Q: What surface does this minibinder cover on its target, a DUF4157 domain-containing protein from Sagittula? Here are the starting sequences.

Target: MCQCGEANDDACKKTENKPGATKGCAAAEGGGVVWEKQPGASDEDLAKAKQQWEDAKKRRLPDGSKPKTVEAMEALENSDKTTTIKVGPAGNSASPDSRSDSQDGTGSEGTIKFNPNKKGTYGDGVDRDPESSLAHEAYHTYEYTQGASGDTREKREVAAAAAENEHREAKGLPQRQKYGAWDIPQYTP

Binder: MNIKLKDLKIIHFDEDENFMIVQGKNGNQLAFQHDGNIVYIRHGDDKIKHTLKVIPVEEGQKVSKETMKKVVEQALEDLQKQGYDFSFLL

Predicted structure:
Amino acid sequence: MCQCGEANDDACKKTENKPGATKGCAAAEGGGVVWEKQPGASDEDLAKAKQQWEDAKKRRLPDGSKPKTVEAMEALENSDKTTTIKVGPAGNSASPDSRSDSQDGTGSEGTIKFNPNKKGTYGDGVDRDPESSLAHEAYHTYEYTQGASGDTREKREVAAAAAENEHREAKGLPQRQKYGAWDIPQYTP
Amino acid sequence: MNIKLKDLKIIHFDEDENFMIVQGKNGNQLAFQHDGNIVYIRHGDDKIKHTLKVIPVEEGQKVSKETMKKVVEQALEDLQKQGYDFSFLL
């Protein structure tokens, strides 16, 4: 959307038309996705997380359409609200700068704490997949930017986990049945 | 019978989900998930929603394994005082 500053700045023209590189508009002071390392994170961890983000954006459903997680990721890259991804041993989580703005249509900036090396098995026996976990957190922060986040944690996590199940389907992975004790809707093509 | 967490084995903890599964000696399991002052407890299709009087962390915040243990202990105590029967764990 933000191709160039409103004053038709020539320096903006070519690079601002690319997806994920739209942050150069003079009218916007922030936005897009900003990557940071947590204490204890290596440059390799950061590079791995960035690759997982790019791999996630390539996922497509069997009918060729984009999963909601991919649409969310692209929207975050093009948003005038900044999403900060802090890569390292802490995580996984997503937090809005303002809970109320994340829920009332106003829209909030947000922070993802993401561990690209976090593996394991959920309580329902389904394995963690770091790419899918990143997509889950991205869906949360997309909802924050839209002011559309649920008013309880259950609503927020079930919505993000449902989006994650769509993403897992696009990646050919088993769907999660539960988020903790809460049932997750299954994606059906 | 008054079942305490020390009588059970913790077989799963997920800090991202504020979620813990405990198991009795007979292998039967009880799952706990925490959010703010609410604890969700599940055995198969049986579900309990319990409100703690003391909020160990704010809603939406992660808990340490040690804090989650305290949540589970308090929920077990509260629910047994209310008449819930957890003898299926024995």

A: It covers mostly loops, along with part of a helix bearing the target's Arg153 and Arg156. Lys118, Arg128 and Arg176 add positive charge, and the target stretch from Tyr179 to Asp183 offers aromatic rings and accessible backbone. All structures and outcomes here are computed predictions, not measurements. Each mutant is compared with the template, the best design so far.

Q: Could Q33L boost the binder's affinity?

A: No, it is predicted to reduce binding sharply. Gln33, on the binder's third strand, hydrogen-bonds to the backbone of the target's Tyr179 and Ala181. Leucine still lies against target Gly180 and Trp182 but cannot make those bonds, and its shorter, branched shape may fit this stretch poorly.

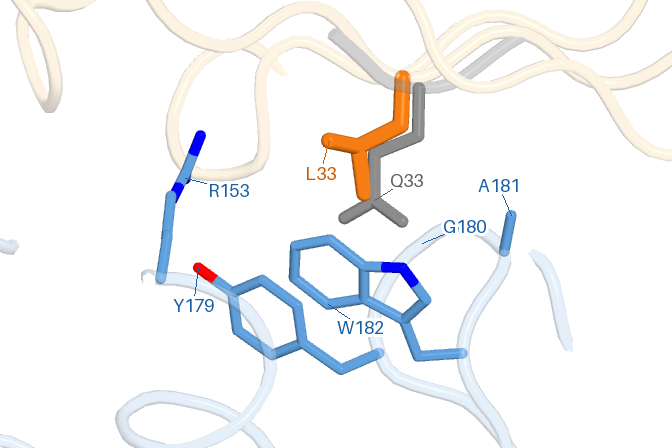
Q33L beside target Arg153 and Tyr179 to Trp182, with the old side chain gray, the new one orange and target residues blue. The close-ups each come from a single predicted structure, whose polar contacts are dashed; some don't hold up in repeat predictions, and the text doesn't count them.

Q: Would K6S with Q33V be a gain or a loss?

A: A large predicted loss, with no reliable docking. The binder's Lys6 sits in a loop with no lasting target contact, so suspicion falls on valine, which is short, branched and lacks glutamine's amide. The mutations are not tested separately, though.

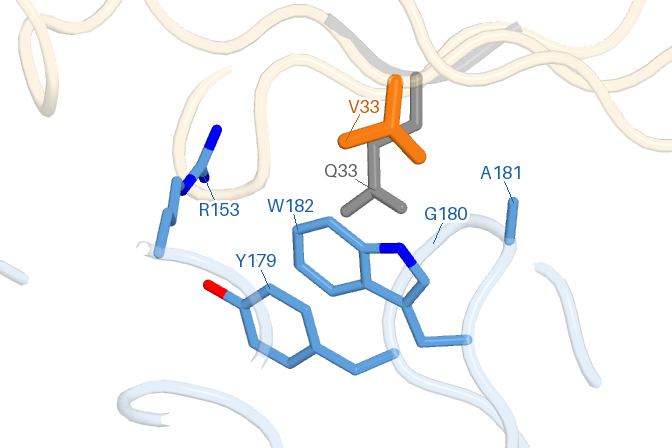
Q33V with target Arg153 and Tyr179 to Trp182.

Q: Is E17P with Q33M an upgrade or a downgrade?

A: A steep predicted downgrade, and its placement is uncertain. The binder's loop residue Glu17 forms a salt bridge with target Arg176, hydrogen-bonds to the Gly180 backbone and rests against Tyr122 and Tyr179. Proline removes the charge and constrains the loop, which could be enough, but methionine's share is unknown.

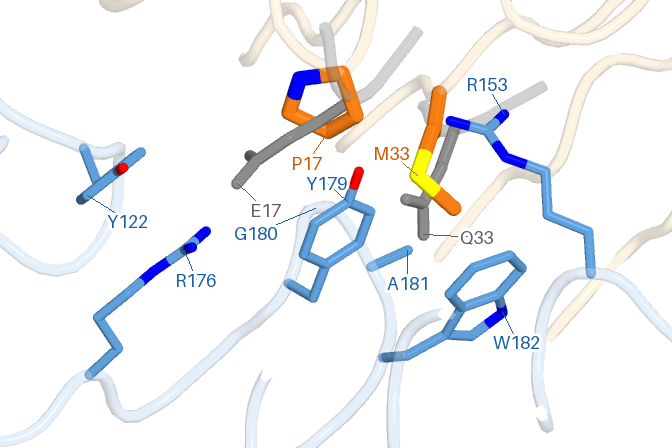
E17P and Q33M with target Tyr122, Arg176 and Tyr179 to Trp182.

Q: Does the mutant with N18S and F32I bind more tightly than the template?

A: Yes, it is predicted to, and it becomes the template. On the binder's second strand, Ser18 keeps the hydrogen bond that Asn18 makes to target Arg153, using a smaller side chain. Binder position 32 has no persistent target contact before or after. The contacts do not explain the gain or say which mutation provides it.

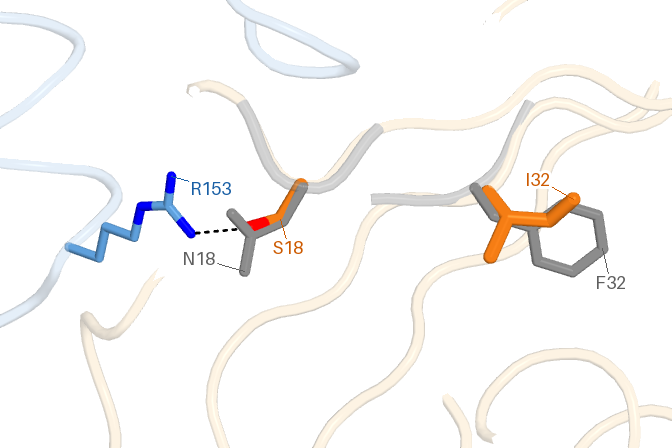
N18S and F32I with target Arg153.

Q: True or false: Q33L weakens binding on this new template.

A: True, predicted binding becomes much weaker. Leucine again touches target Gly180 and Trp182 while giving up the hydrogen bond to Ala181, and the binder's Arg42 loses its own bond to that backbone. The repeat suggests that leucine itself suits the site poorly.

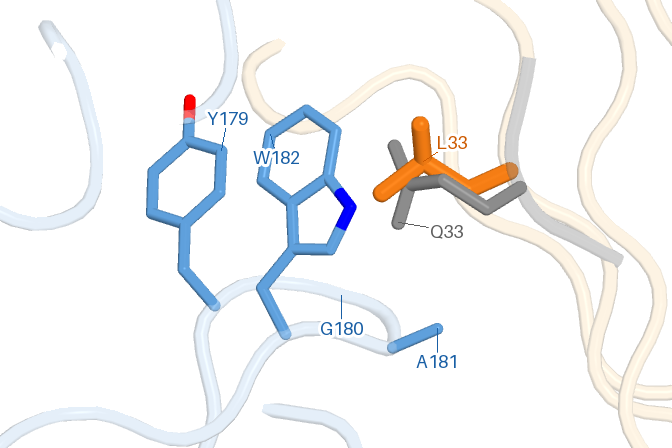
Q33L with target Tyr179 to Trp182.

Q: Could R42F with E59M improve binding?

A: No, it is predicted to reduce binding. Arg42, on the binder's fourth strand, hydrogen-bonds to the target's Ala181 backbone, whereas phenylalanine merely leans on that residue. The binder's loop residue Glu59 pairs with target Arg156 and bonds to the Arg153 backbone, and methionine keeps neither contact. These losses apparently outweigh removing a positive charge near target Lys178.

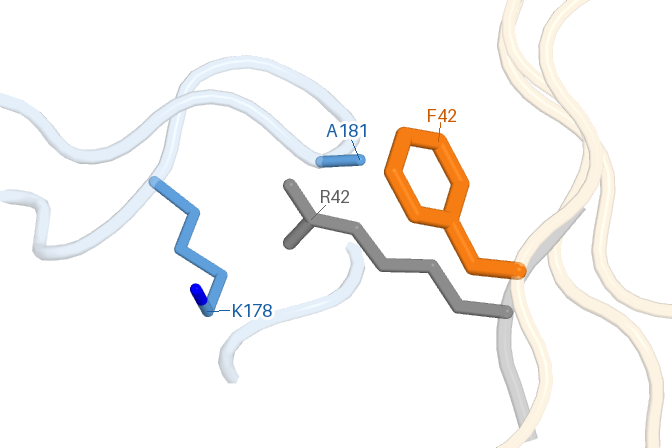
R42F with target Lys178 and Ala181.

Q: Would S18Y be a gain or a loss?

A: A predicted loss. Tyrosine presses against target Arg153 in place of serine's hydrogen bond, and the binder's Glu59 loses its bond to that arginine's backbone. Salt bridges gained elsewhere do not compensate, which suggests that a small polar group serves better here than a large ring.

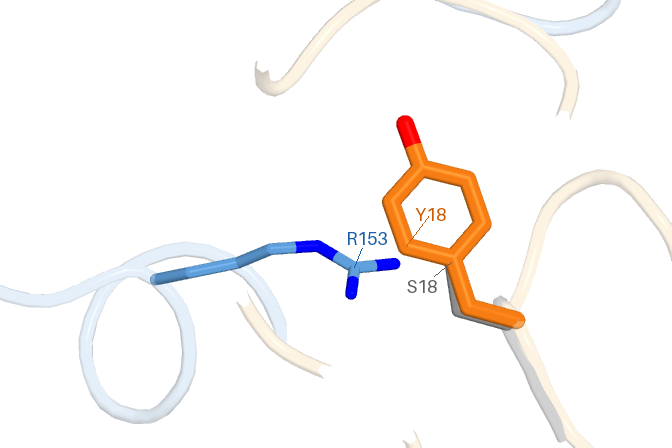
S18Y with target Arg153.

Q: Is F19S an upgrade or a downgrade?

A: A predicted upgrade, so it joins the template. Phe19, on the binder's second strand, lies against target Gly180 and Ala181, while serine only grazes Gly180. Meanwhile, binder Ile21 meets target Gly123, and binder Lys47 regains a salt bridge with target Asp183. Removing the ring may let the surrounding surfaces settle together better.

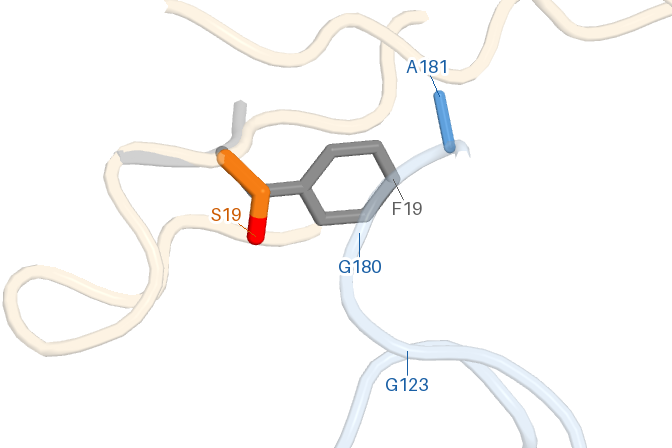
F19S with target Gly123, Gly180 and Ala181.

Q: Does the mutant with Y40P and E59D bind more tightly?

A: No, predicted binding is far weaker, with no dependable pose. The binder's Tyr40 rests on target Trp182, and proline both removes that ring and is likely to disturb the fourth strand. Aspartate keeps Glu59's charge but may fall short of target Arg156. Either could contribute.

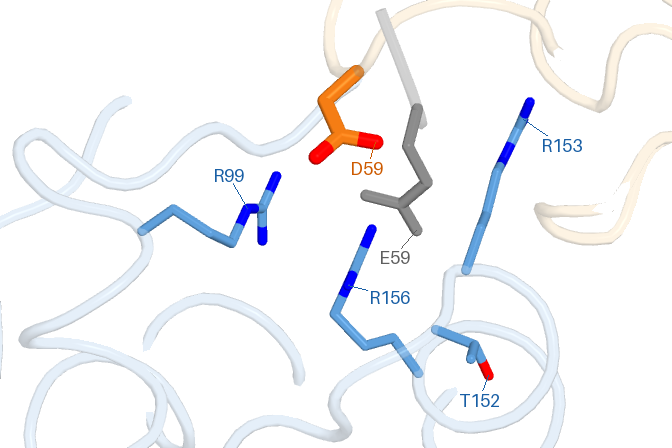
E59D, laid onto the template's pose, with target Thr152, Arg153 and Arg156.

Q: True or false: Q33F with K62L makes a weaker binder.

A: True, it is predicted to be much weaker. Phenylalanine contacts target Arg153 and Trp182 but loses the Ala181 hydrogen bond, and its rigid ring may be awkward here. In a binder loop, Leu62 touches target Gly91 but gives up lysine's hydrogen bond to the Asn92 backbone. The two effects cannot be separated.

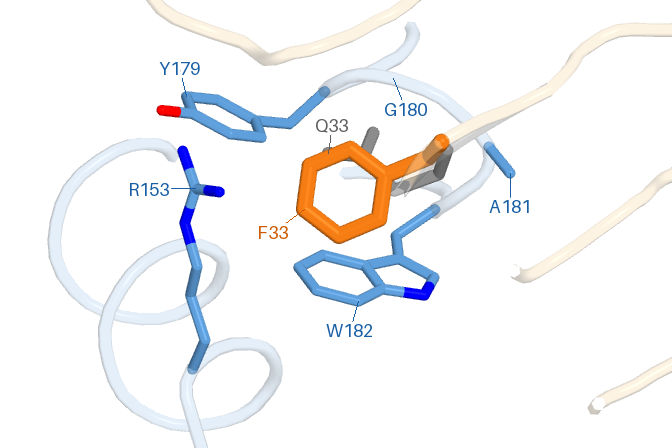
Q33F with target Arg153 and Tyr179 to Trp182.

Q: Could D16E with E17G strengthen binding?

A: No, it is expected to weaken binding greatly, leaving no convincing pose. The binder's Asp16 forms salt bridges with target Lys118 and Arg128 and hydrogen-bonds to the Asn92 backbone, while its own backbone bonds to Arg153 and Tyr179. Glutamate's extra length may upset that arrangement, and glycine next door removes the acid that pairs with target Arg176.

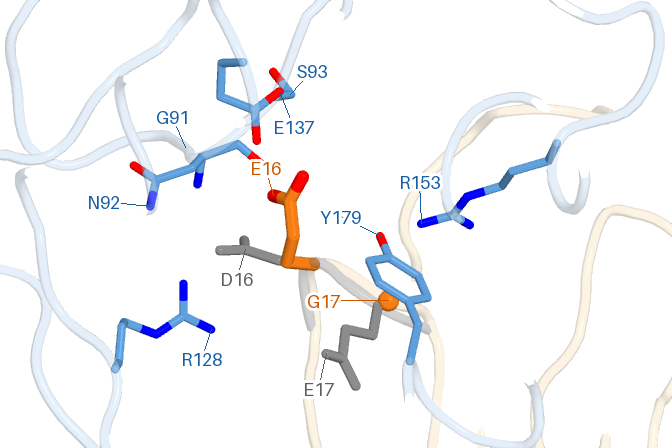
D16E and E17G, laid onto the template's pose, with target Asn92, Arg128, Arg153 and Tyr179.

Q: Would D16L with E17R be a gain or a loss?

A: A large predicted loss, and the binder docks differently. Its Leu16 only brushes target Thr152 and Arg153, while its Arg17 pairs with target Asp151. Having lost these acids and gained a positive charge, the loop probably no longer suits the basic patch it occupies in the template.

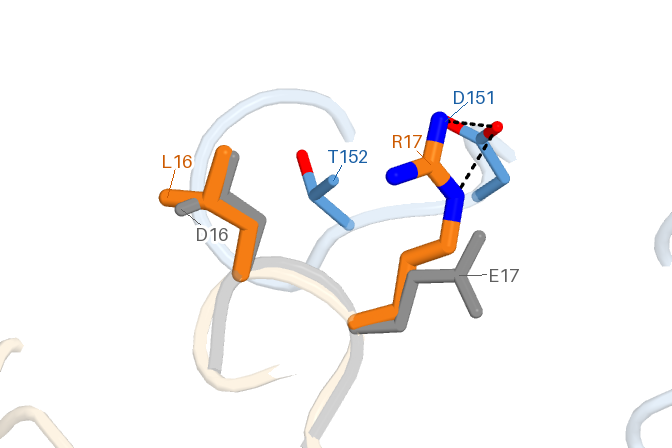
D16L and E17R, with the old binder laid onto the new pose, beside target Asp151 and Thr152.

Q: Is E17K with R42F an upgrade or a downgrade?

A: A severe predicted downgrade, with no well-defined docking. Lysine would put a positive charge where the binder's Glu17 pairs with target Arg176. Phenylalanine cannot make Arg42's hydrogen bond to target Ala181 or the salt bridge it has in this template with Asp183. Both changes plausibly hurt.

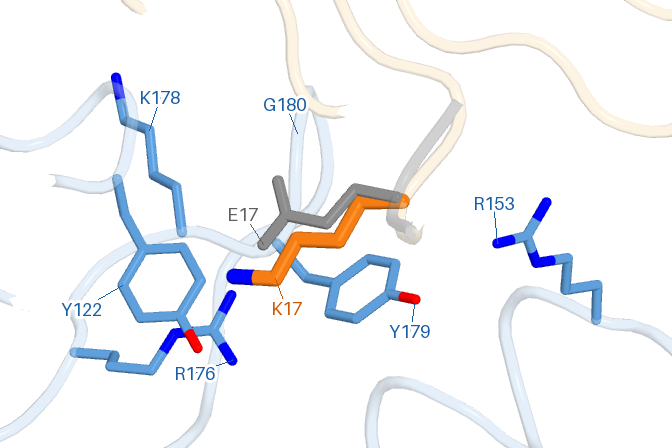
E17K, laid onto the template's pose, with target Tyr122, Arg176 and Lys178 to Gly180.

Q: Does the mutant with S18V and Q61N bind more tightly?

A: No, predicted binding is weaker. Valine has no hydroxyl to bond with target Arg153 and hardly reaches it. The binder's loop residue Gln61 only skims the same arginine, and asparagine loses even that. As with tyrosine, the lost hydrogen bond at position 18 is a plausible cause, though it is not isolated here.

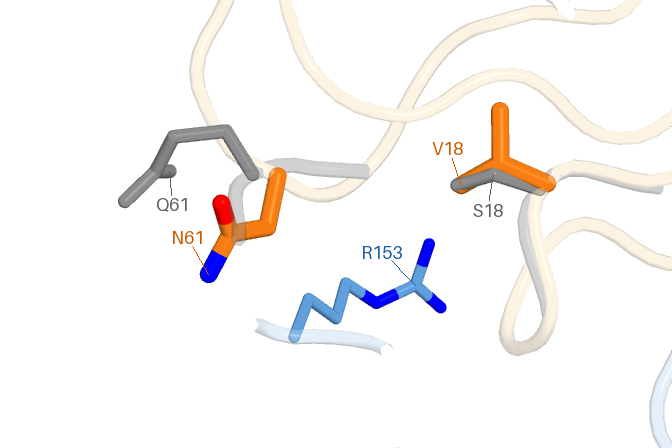
S18V and Q61N with target Arg153.

Q: True or false: Q33M with K47I weakens binding.

A: False, predicted binding barely shifts, and the template stays. Methionine loses the hydrogen bond to target Ala181 but lies along Tyr179, Gly180 and Trp182. Ile47, on the binder's fifth strand, gives up the salt bridge to target Asp183, while new hydrogen bonds appear elsewhere, including to target Arg153. Neither lost contact is therefore indispensable, and methionine's long, unbranched shape may let it stand in for glutamine.

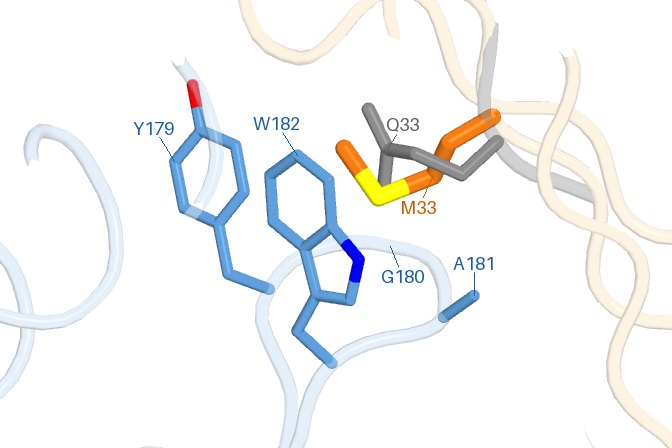
Q33M with target Tyr179 to Trp182.

Q: Could Q29K with A31T boost affinity?

A: Yes, it is predicted to boost binding, and both mutations enter the template. They sit on the binder's third strand, where Ala31 only just reaches target Ala181 and threonine fits against both Gly180 and Ala181. Position 29 makes no lasting target contact either way. Threonine's added bulk is the more visible explanation, but a contribution from lysine cannot be excluded.

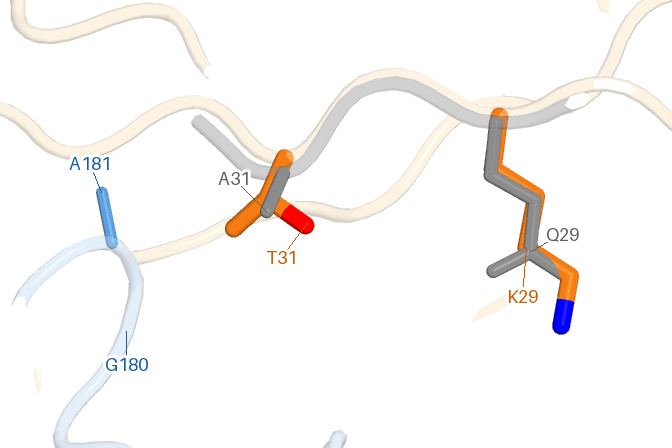
Q29K and A31T with target Gly180 and Ala181.

Q: Which design comes out best overall?

A: The one carrying N18S, F19S, Q29K, A31T and F32I. It is predicted to bind far better than the start, with a confidently modelled interface.

Final binder: MNIKLKDLKIIHFDEDESSMIVQGKNGNKLTIQHDGNIVYIRHGDDKIKHTLKVIPVEEGQKVSKETMKKVVEQALEDLQKQGYDFSFLL

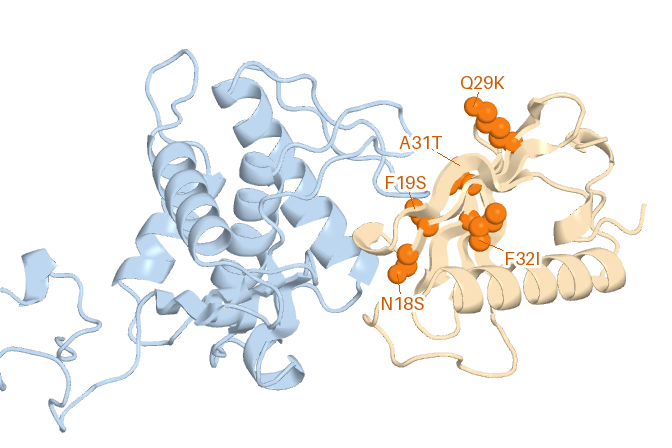
The whole final complex, with the target pale blue, the binder pale orange and side chains that differ from the start as orange spheres.

Q: What does this target want from a binder?

A: The predictions favor acids facing its basic residues: binder Asp14 and Asp16 at target Arg128, Asp16 also at Lys118, Glu17 at Arg176, and Glu59 at Arg156. Every mutant altering binder position 16 or 17 fares far worse, although each carries two mutations. Beside target Arg153, a small hydrogen-bonding residue such as Ser18 is preferred to tyrosine and probably to valine.

Along the target stretch from Tyr179 to Asp183, the predictions favor serine over phenylalanine at binder position 19, probably threonine at 31, and a long, unbranched side chain at 33, with glutamine the best supported. The best design also keeps Tyr40 against target Trp182, Arg42 at Ala181 and Asp183, and Lys62 at the Asn92 backbone, while Lys47 appears replaceable.

The changes to avoid, on these predictions, are leucine at binder position 33 and probably valine or phenylalanine there, positive charge at 17, and proline at 17 or 40. Trading polar contacts for hydrophobic bulk usually lowers predicted binding to this surface.